# Editing a minibinder against a DUF3617 domain protein

The target is a DUF3617 domain-containing protein from a Betaproteobacteria bacterium, and the sequence used here may be just one domain of it. Its binding site is a largely hydrophobic face of beta strands, bordered by loops and a short helical stretch.

Target sequence: MRKWMLVATAVWPLLAQAAQIEPGSWEFTVDMKAEGLGAFQPKPGPIVNTRCITPEQASNPAKVMSEAGARGECQFSNERDTGSEFSFDVRCKGRVPMEGSGKMRYSATTMDGDISLDGDAQGMRFTTRSHVSAKRLGPCTS

The starting design was a minibinder of 87 residues that laid its third helix across this face.

Starting sequence: DSLEEFIEELFERVEAEAAAAARRRRRRRRRRFDASEFRKRMREDFRELREEYRRLRNDGGSPFDLIFLYQQMAAIAAVYARYLASQ

Predicted starting complex, target first:
């Protein structure tokens, strides 16, 4: 009868890597599609803005994606980061409760991914699927 | 700004519904729908949301926050529009 030793599995510490996302001025493009609101939903065009990402934010991809979670309106959970892909689940209170998830592929200077939110506005159930892309433009200018 | 255009279109639709409702009602006796109070409440609801959205746009808000706030406004607008359609 062979007993295998409990080989202490070499626990690879997931090395907490230094921030993979480079701080700086980033251009974000958000393209949303919503279902379930019927004729009452306008057709949004792409939203484009520029954002200064600080070193602190760059070290924590969740902070790049949302400040509302930090203010307690939304709770992020099941956060995973492979060093090139960040994913999460989210639950938000607010005037219309919502929940969903997101997955973002990223490099030091780019992001590309999707965020899905489901909600219920007094019996009108809806889903928003958003594509998010981003690129670093350079140092923050202000 | 597509969100600002959306909000303005919603207000135009609500103004049109309010005007239509006023023409349908006899002016003083039977009130099924108080268009003046409805418009006031809708303006109050959207004022705070639009201010926050504008702040995020001006200050470079995070992408999830923009999505969340946009969808909050769209869902609330749909509630108002559905209520108007039921009148």
């Amino acid at each position: 009868m062979r007993k295998w030793m409990l080989v202490a599995t070499a626990v690879w510490p997931l090395l907490a890597q230094a921030a993979q996302i480079e701080p700086g001025s980033w251009e974000f493009t958000v393209d949303m599609k919503a279902e379930g609101l019927g004729a009452f939903q306008p057709k949004p065009g792409p939203i484009v803005n520029t954002r200064c990402i600080t070193p602190e934010q760059a070290s924590n991809p969740a902070k790049v994606m949302s400040e509302a979670g930090a203010r307690g309106e939304c709770q992020f959970s099941n956060e995973r980061d492979t060093g090139s892909e960040f994913s999460f689940d989210v639950r938000c209170k607010g005037r219309v409760p919502m929940e969903g998830s997101g997955k973002m592929r990223y490099s030091a200077t780019t992001m590309d991914g999707d965020i899905s939110l489901d909600g219920d506005a007094q019996g009108m159930r809806f889903t928003t699927r958003s594509h998010v892309s981003a690129k670093r433009l350079g140092p923050c200018t202000s | 700004d597509s969100l600002e255009e959306f909000i303005e279109e919603l207000f135009e639709r609500v103004e049109a519904e309010a005007a239509a409702a006023a023409r349908r009602r006899r002016r003083r006796r039977r009130r099924r729908f108080d268009a003046s109070e409805f418009r006031k409440r809708m303006r109050e609801d959207f004022r705070e949301l639009r201010e926050e959205y504008r702040r995020l746009r001006n200050d470079g808000g995070s992408p999830f926050d923009l999505i969340f706030l946009y969808q909050q406004m769209a869902a609330i607008a749909a509630v108002y529009a559905r209520y108007l359609a039921s009148q």

Each candidate was an edited copy of the running best and was compared with it. All structures and outcomes here come from computation, and none was measured in an experiment.

## Glycine 60 to proline, alanine 78 to leucine, alanine 85 to isoleucine

The binder's loop residue Gly60 made a backbone hydrogen bond to the target's Arg51. In helix 3, Ala78 touched the target's Leu37, Phe40 and Met124, while Ala85 had no lasting partner.

The candidate ranked far worse, and the pose shifted. Pro60 met Arg51 without the hydrogen bond, Leu78 kept only Leu37, and Ile85 touched nothing consistently. A stiffened loop or crowding at position 78 could be responsible, but neither was tested alone.

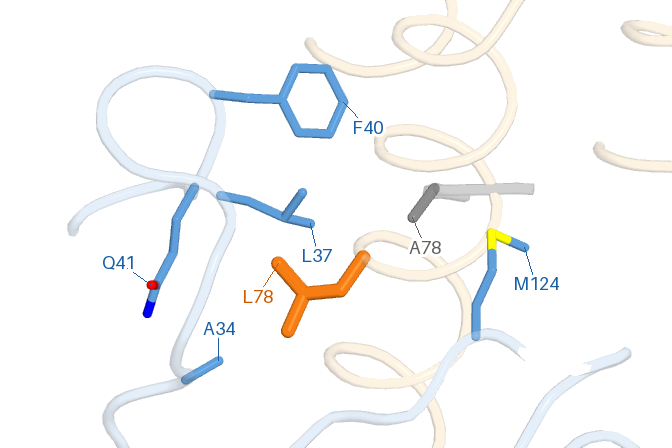
Alanine 78 to leucine near Leu37, Phe40 and Met124, with the old side chain gray, the new one orange and target residues blue. Each close-up shows one of several predicted models, with close polar atoms joined by dashes; some don't hold up in repeat predictions, and the text doesn't count them.

## Aspartate 65 to glutamine

Asp65, near the start of the binder's helix 3, hydrogen bonded to the target's Ser66 and the backbone of Glu67.

Glutamine was predicted to destabilize the complex greatly. The binder moved, and Gln65 lay against the target's Ala68 and Arg71 with neither bond intact. Aspartate's short, charged side chain probably suited this polar spot better.

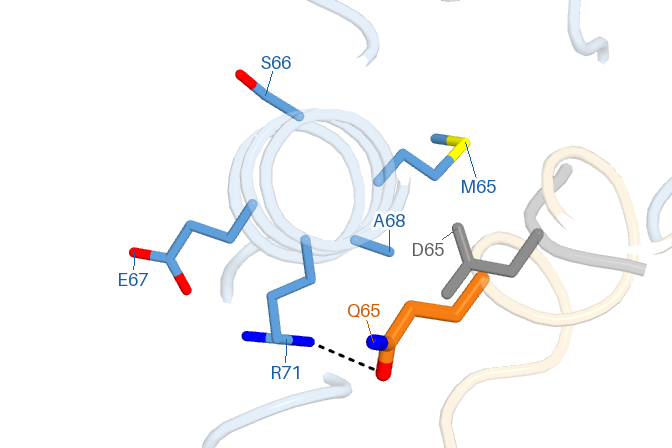
Aspartate 65 to glutamine, with the target's Ser66, Glu67, Ala68 and Arg71.

## Aspartate 65 to leucine

The same binder aspartate, with its bonds to the target's Ser66 and Glu67, was next replaced by a hydrocarbon side chain.

The calculation disfavored it. Leu65 touched only the target's Ala68. Leucine resembles aspartate in shape but has no side-chain oxygen to accept hydrogen bonds, which likely explains the loss.

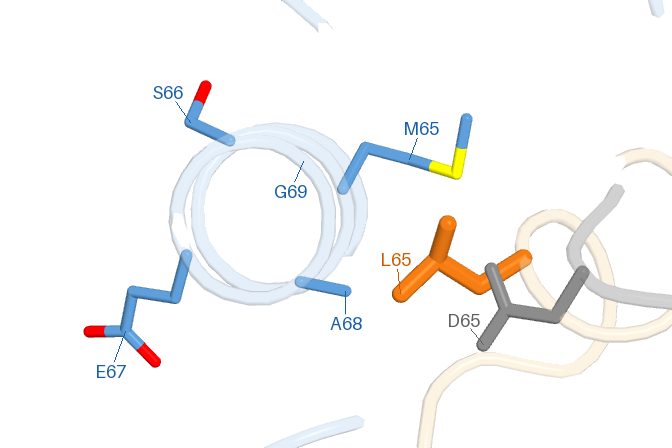
Aspartate 65 to leucine beside the target's Ser66, Glu67 and Ala68.

## Aspartate 45 to threonine, isoleucine 67 to phenylalanine

Asp45 in the binder's helix 2 formed a salt bridge with the target's Arg95. Ile67 in helix 3 sat among the target's Val30, Met32, Ile115 and Ser130.

This was a poorer predicted binder, with an altered pose. Thr45 still touched Arg95 but could not pair with its charge, and Phe67 lost Met32. The missing charge, the bulkier ring or both may have been the cost.

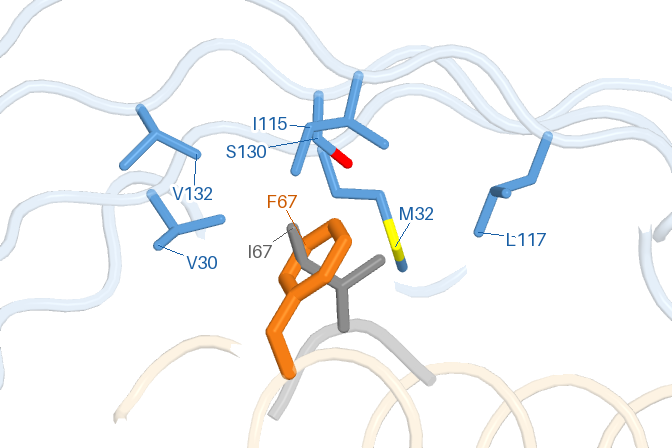
Isoleucine 67 to phenylalanine among the target's Val30, Met32, Ile115 and Ser130.

## Leucine 66 to asparagine

Leu66, in the binder's helix 3, only grazed the target's Asn49.

The ranking hardly changed, although the pose did. Asn66 was just as marginal a neighbor of Asn49, suggesting that little depended on this side chain at this stage.

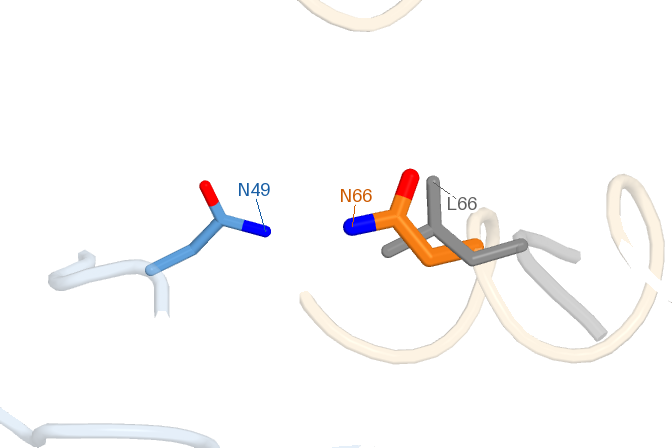
Leucine 66 to asparagine near the target's Asn49.

## Tyrosine 53 to tryptophan

Tyr53 in the binder's helix 2 brushed the target's Ile47.

The calculation was indifferent to the swap, and Trp53 found no stable partner in the shifted pose. The binder's Gly61 also lost its backbone hydrogen bond to the target's Asn49. That had happened in every candidate so far, whatever the outcome, so it says little about why any ranked as it did.

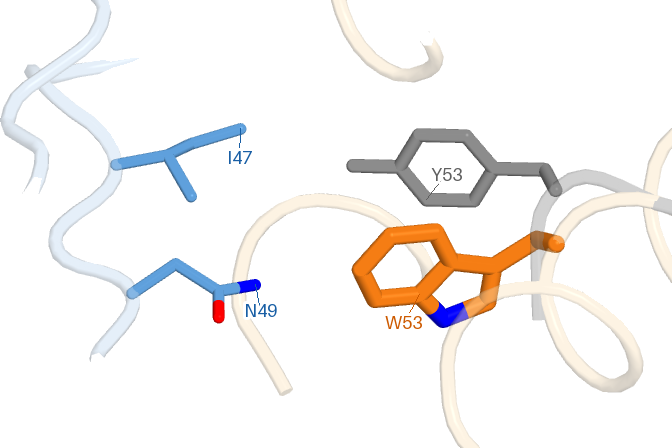
Tyrosine 53 to tryptophan, with the target's Ile47 and Asn49.

## Phenylalanine 6 to tryptophan

Phe6 in the binder's helix 1 rested on the target's Pro42.

Predicted binding stayed about level. Trp6 rested on the same proline, so either aromatic ring seemed able to cover this part of the loop.

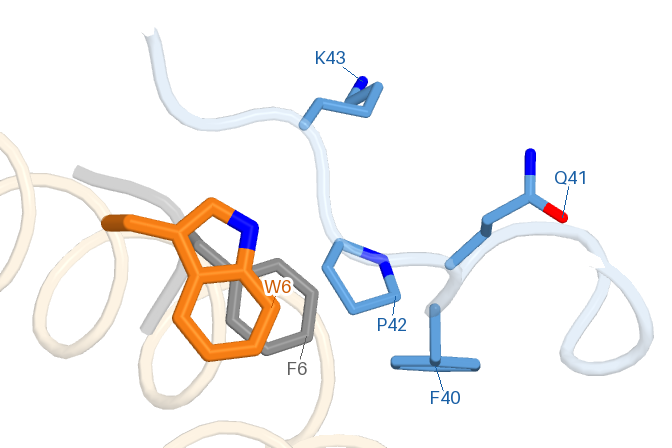
Phenylalanine 6 to tryptophan against the target's loop from Phe40 to Lys43.

## Aspartate 65 to glutamate

This edit kept the charge of the binder's Asp65, the partner of the target's Ser66 and Glu67, but added one carbon.

The candidate was predicted to bind more weakly. Glu65 reached the target's Ala68 and formed a salt bridge with Arg71, yet gave up the original hydrogen bonds. All three replacements had lost those bonds, which suggests that aspartate's reach mattered and charge alone was not enough.

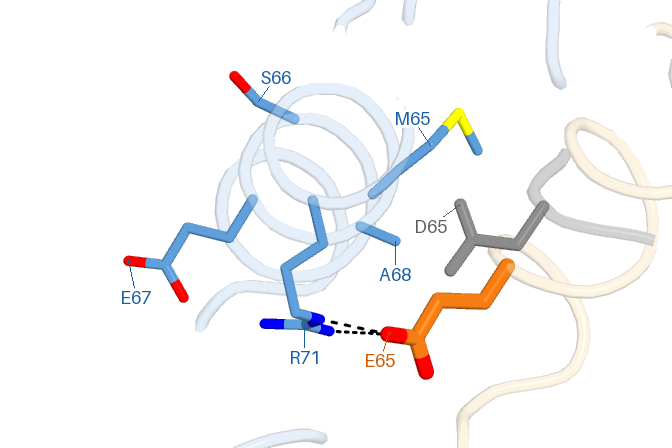
Aspartate 65 to glutamate, with the target's Ser66, Glu67, Ala68 and Arg71.

## Serine 2 to glutamate, alanine 75 to asparagine

Ser2, at the tip of the binder's helix 1, skimmed the target's Pro44 and Gly45. Ala75 in helix 3 nestled against the target's Val96 and Phe126.

The pair ranked worse and moved the binder. Glu2 lay loosely by the target's Ile47 and Val48, while Asn75 added Met98 to the alanine's partners. A polar amide in such an oily patch is a plausible penalty, though its effect was not isolated.

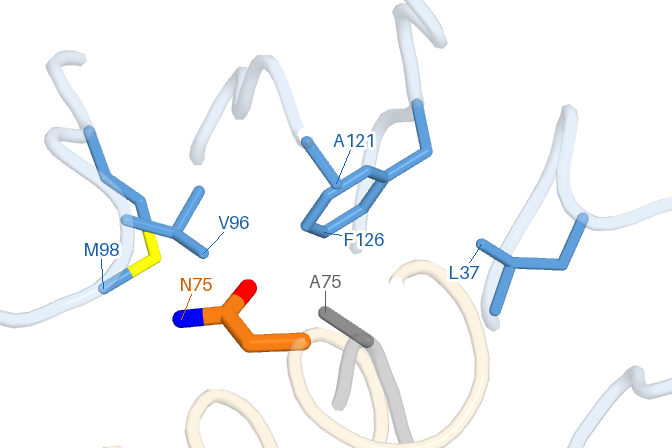
Alanine 75 to asparagine among the target's Val96, Met98 and Phe126.

## Alanine 74 to glutamate, valine 79 to phenylalanine

Both positions lie in the binder's helix 3. Ala74 had faint contact with the target's Leu37 and Gln41, and Val79 fitted against Ala121, Gln122 and Met124.

Together the edits were predicted to destabilize the complex. In a changed pose, Glu74 pressed on the target's Met32 and Thr128, and Phe79 traded the valine's partners for Arg95. Either partly burying a charge or abandoning the valine's patch could have hurt.

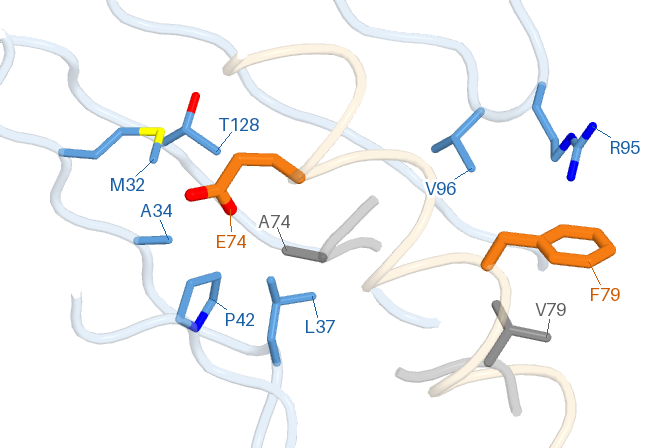
Alanine 74 to glutamate and valine 79 to phenylalanine, with the target's Met32, Arg95 and Thr128.

## Glutamine 72 to glutamate

Gln72 in the binder's helix 3 hydrogen bonded to the backbone of the target's Arg95 and Val96, and touched Val96 and Met98.

The candidate ranked on a par with the running best. The pose shifted, and Glu72 exchanged those contacts for a salt bridge with Arg95, perhaps a roughly even trade.

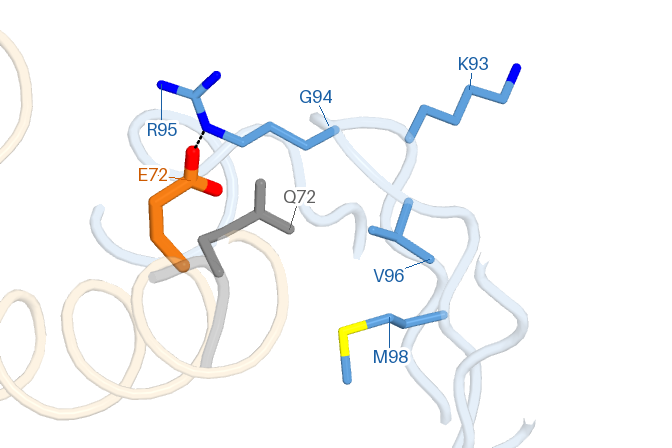
Glutamine 72 to glutamate beside the target's Arg95, Val96 and Met98.

## Arginine 82 to isoleucine

Arg82, late in the binder's helix 3, hydrogen bonded to the backbone of the target's Gln122 and lay along Met124.

Isoleucine made a poorer predicted binder. In the resulting shifted pose it touched the target's Ala121 and Met124, but that nonpolar contact apparently did not replace the hydrogen bond.

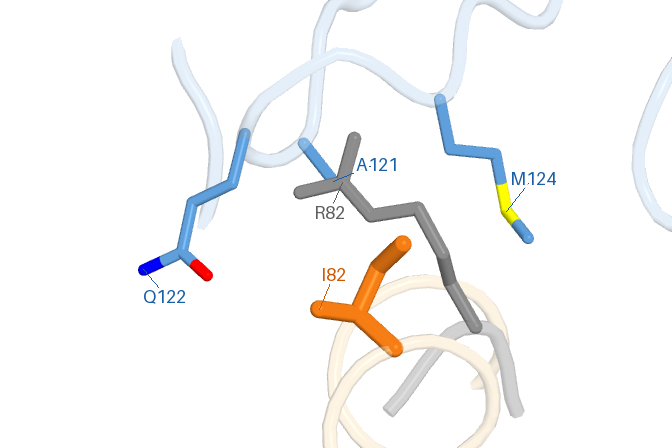
Arginine 82 to isoleucine near the target's Ala121, Gln122 and Met124, with the old binder laid onto the new pose.

## Proline 63 to isoleucine, phenylalanine 64 to histidine

These residues open the binder's helix 3. Pro63 touched the target's Phe28, Met65 and Val132. Phe64 made a backbone hydrogen bond with Met65 and filled a pocket including the target's Cys74, Phe76, Val90, Cys92, Ile115 and Leu117.

The calculation disfavored the pair. Ile63 met the target's Phe28 and Val30, while His64 still bonded to Met65 but lost Cys74, Val90, Cys92 and Leu117. The smaller, more polar ring probably filled the pocket poorly, though removing the proline may also have contributed.

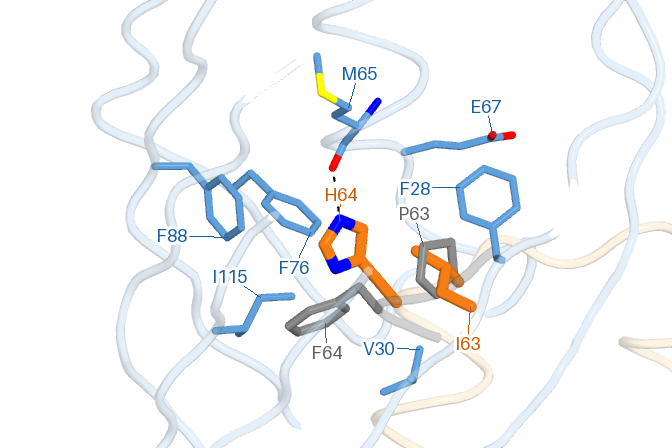
Proline 63 to isoleucine and phenylalanine 64 to histidine, with the target's Phe28, Val30, Met65, Phe76 and Ile115.

## Leucine 49 to isoleucine, glutamine 71 to alanine

Leu49 in the binder's helix 2 had no regular contact with the target. Gln71 in helix 3 touched the target's Met98, Phe126 and Thr128, hydrogen bonding to the threonine.

This candidate was predicted to bind more tightly and became the running best, carrying both edits forward. Ile49 stayed off the interface and Ala71 kept only Met98, so added contact does not explain the gain. Removing an amide from mostly hydrophobic surroundings may have helped, as may a change in the binder's internal packing.

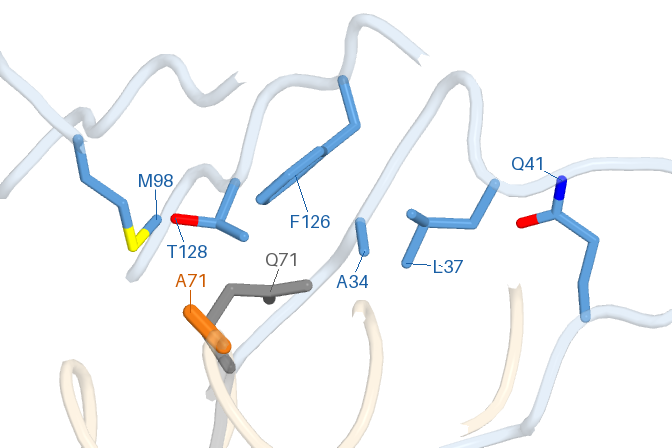
Glutamine 71 to alanine, with the target's Met98, Phe126 and Thr128.

## Leucine 3 to phenylalanine, glycine 61 to leucine, alanine 81 to arginine

In the running best, the binder's Leu3 in helix 1 and Ala81 in helix 3 had no consistent partners. Gly61 in the loop made its backbone hydrogen bond to the target's Asn49.

The calculation favored the trio, and all three edits were kept. Phe3 reached the target's Ile47 and Arg81 lay against Phe40, while Leu61 only skirted Asn49 and Arg51. Helix 1 also gained contact with the target's loop from Pro42 to Pro44. Broader coverage of this edge is a reasonable explanation, though no single edit can be credited.

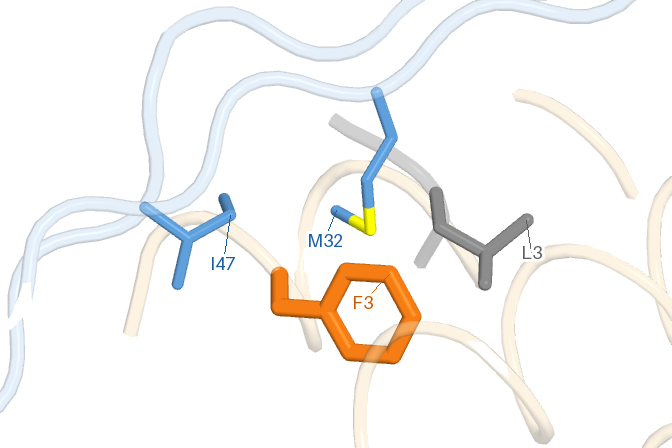
Leucine 3 to phenylalanine near the target's Met32 and Ile47, with the old binder laid onto the new pose.

## Phenylalanine 64 to tryptophan

The binder's Phe64 still occupied the hydrophobic pocket around the target's Phe76, Val90 and Leu117.

Tryptophan left the predicted stability essentially unchanged and was not adopted. It retained the backbone bond with the target's Met65 and most of the pocket, losing Ser66 and Ile115. The pocket seemed to tolerate a larger aromatic ring without rewarding it.

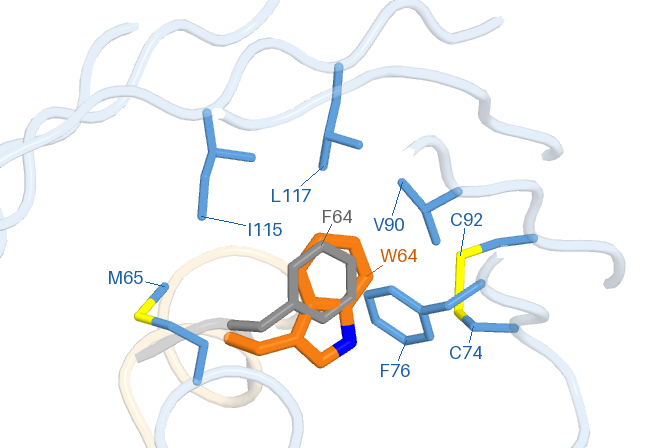
Phenylalanine 64 to tryptophan among the target's Cys74, Phe76, Val90, Cys92 and Leu117.

## Arginine 13 to alanine, phenylalanine 64 to glutamate, tyrosine 70 to valine

Arg13 in the binder's helix 1 leaned on the target's Phe40, and Phe64 filled its pocket. Tyr70 in helix 3 touched the target's Met32 to Ala34, Pro42, Pro44 and Thr128, hydrogen bonding to the backbone of Ala34 and Pro42.

The candidate was predicted to bind far more weakly. Ala13 lost contact, Glu64 touched only the target's Met65, Cys74 and Phe76, and Val70 met just Met32 and Ile47. A charge in the oily pocket and the loss of tyrosine's bonds were both likely costs, in unknown proportions.

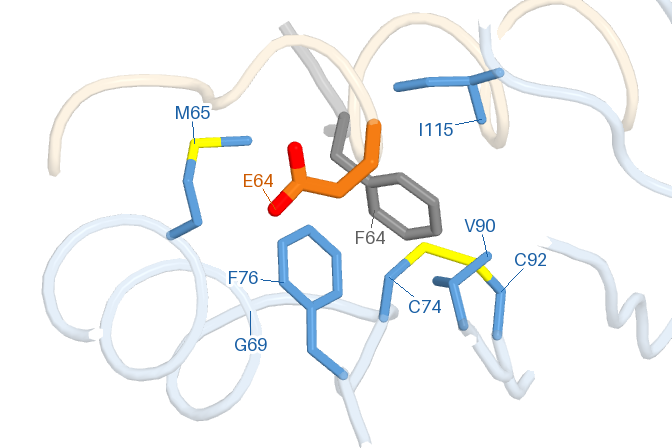
Phenylalanine 64 to glutamate, with the target's Met65, Cys74, Phe76 and Val90.

## Serine 62 to glutamine

Ser62, in the binder's loop just before helix 3, now hydrogen bonded to the backbone of the target's Met65.

Glutamine was predicted to stabilize the complex and joined the running best. Gln62 lay against the target's Ser66 and bonded to the backbone of Glu67, while the binder's Gly60 and Leu61 gained contact with the target's Asn49. The longer side chain may have let the whole loop seat better.

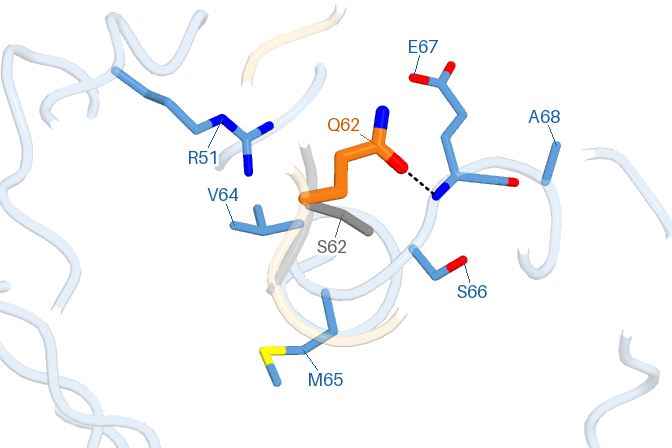
Serine 62 to glutamine beside the target's Met65, Ser66 and Glu67.

## Glutamine 62 to methionine, arginine 81 to lysine

The binder's Gln62 touched the target's Ser66 and bonded to Glu67, while Arg81 rested on the target's Phe40.

The ranking was about the same, and neither edit was retained. Met62 lost the hydrogen bond but spread across the target's Arg51, Met65, Ser66 and Glu67, and Lys81 stayed on Phe40. Length may count for more than exact chemistry at these positions, although opposing effects could have canceled.

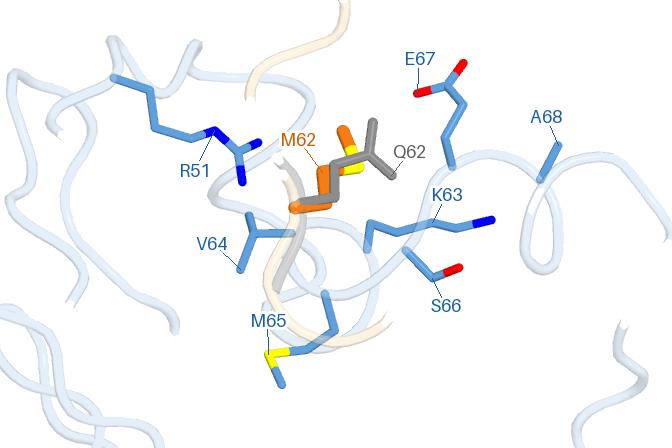
Glutamine 62 to methionine, with the target's Arg51, Met65, Ser66 and Glu67.

## What the predictions favor for this target

The best design overall came from the serine 62 to glutamine candidate and carried Phe3, Ile49, Leu61, Gln62, Ala71 and Arg81. It ranked far better than the start, with a confidently predicted interface.

Final sequence: DSFEEFIEELFERVEAEAAAAARRRRRRRRRRFDASEFRKRMREDFREIREEYRRLRNDGLQPFDLIFLYAQMAAIAAVYRRYLASQ

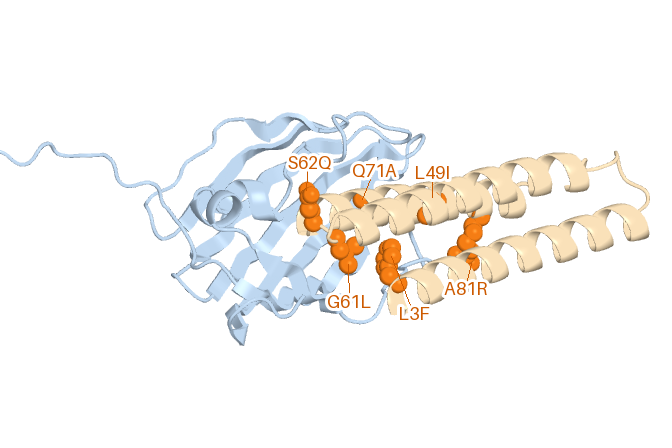
The final complex, with the target pale blue, the binder pale orange and side chains that differ from the start as orange spheres.

Helix 3 carried the modelled interface. The predictions favor a large hydrophobic aromatic at binder position 64, in the pocket around the target's Phe76 and Val90, flanked by Pro63 and Ile67. The best design also used Tyr70 to combine packing with hydrogen bonds, and compact nonpolar residues at 71, 75, 78 and 79. Much of this evidence came from combined edits.

Single edits gave clearer guidance at the polar margins. They favored aspartate at binder position 65 for the target's Ser66, glutamine over serine at 62 for the backbone of Glu67, and arginine over isoleucine at 82 for the backbone of Gln122. The improved design also covered the target's Ile47 and Phe40 with Phe3 and Arg81, and kept the salt bridge from Asp45 to the target's Arg95.

The predictions argue against lengthening Asp65 or making it nonpolar. More tentatively, they argue against polar or charged groups at binder positions 64, 74 and 75, extra bulk at 67, 78 and 79, a small residue at 70, and proline at 60.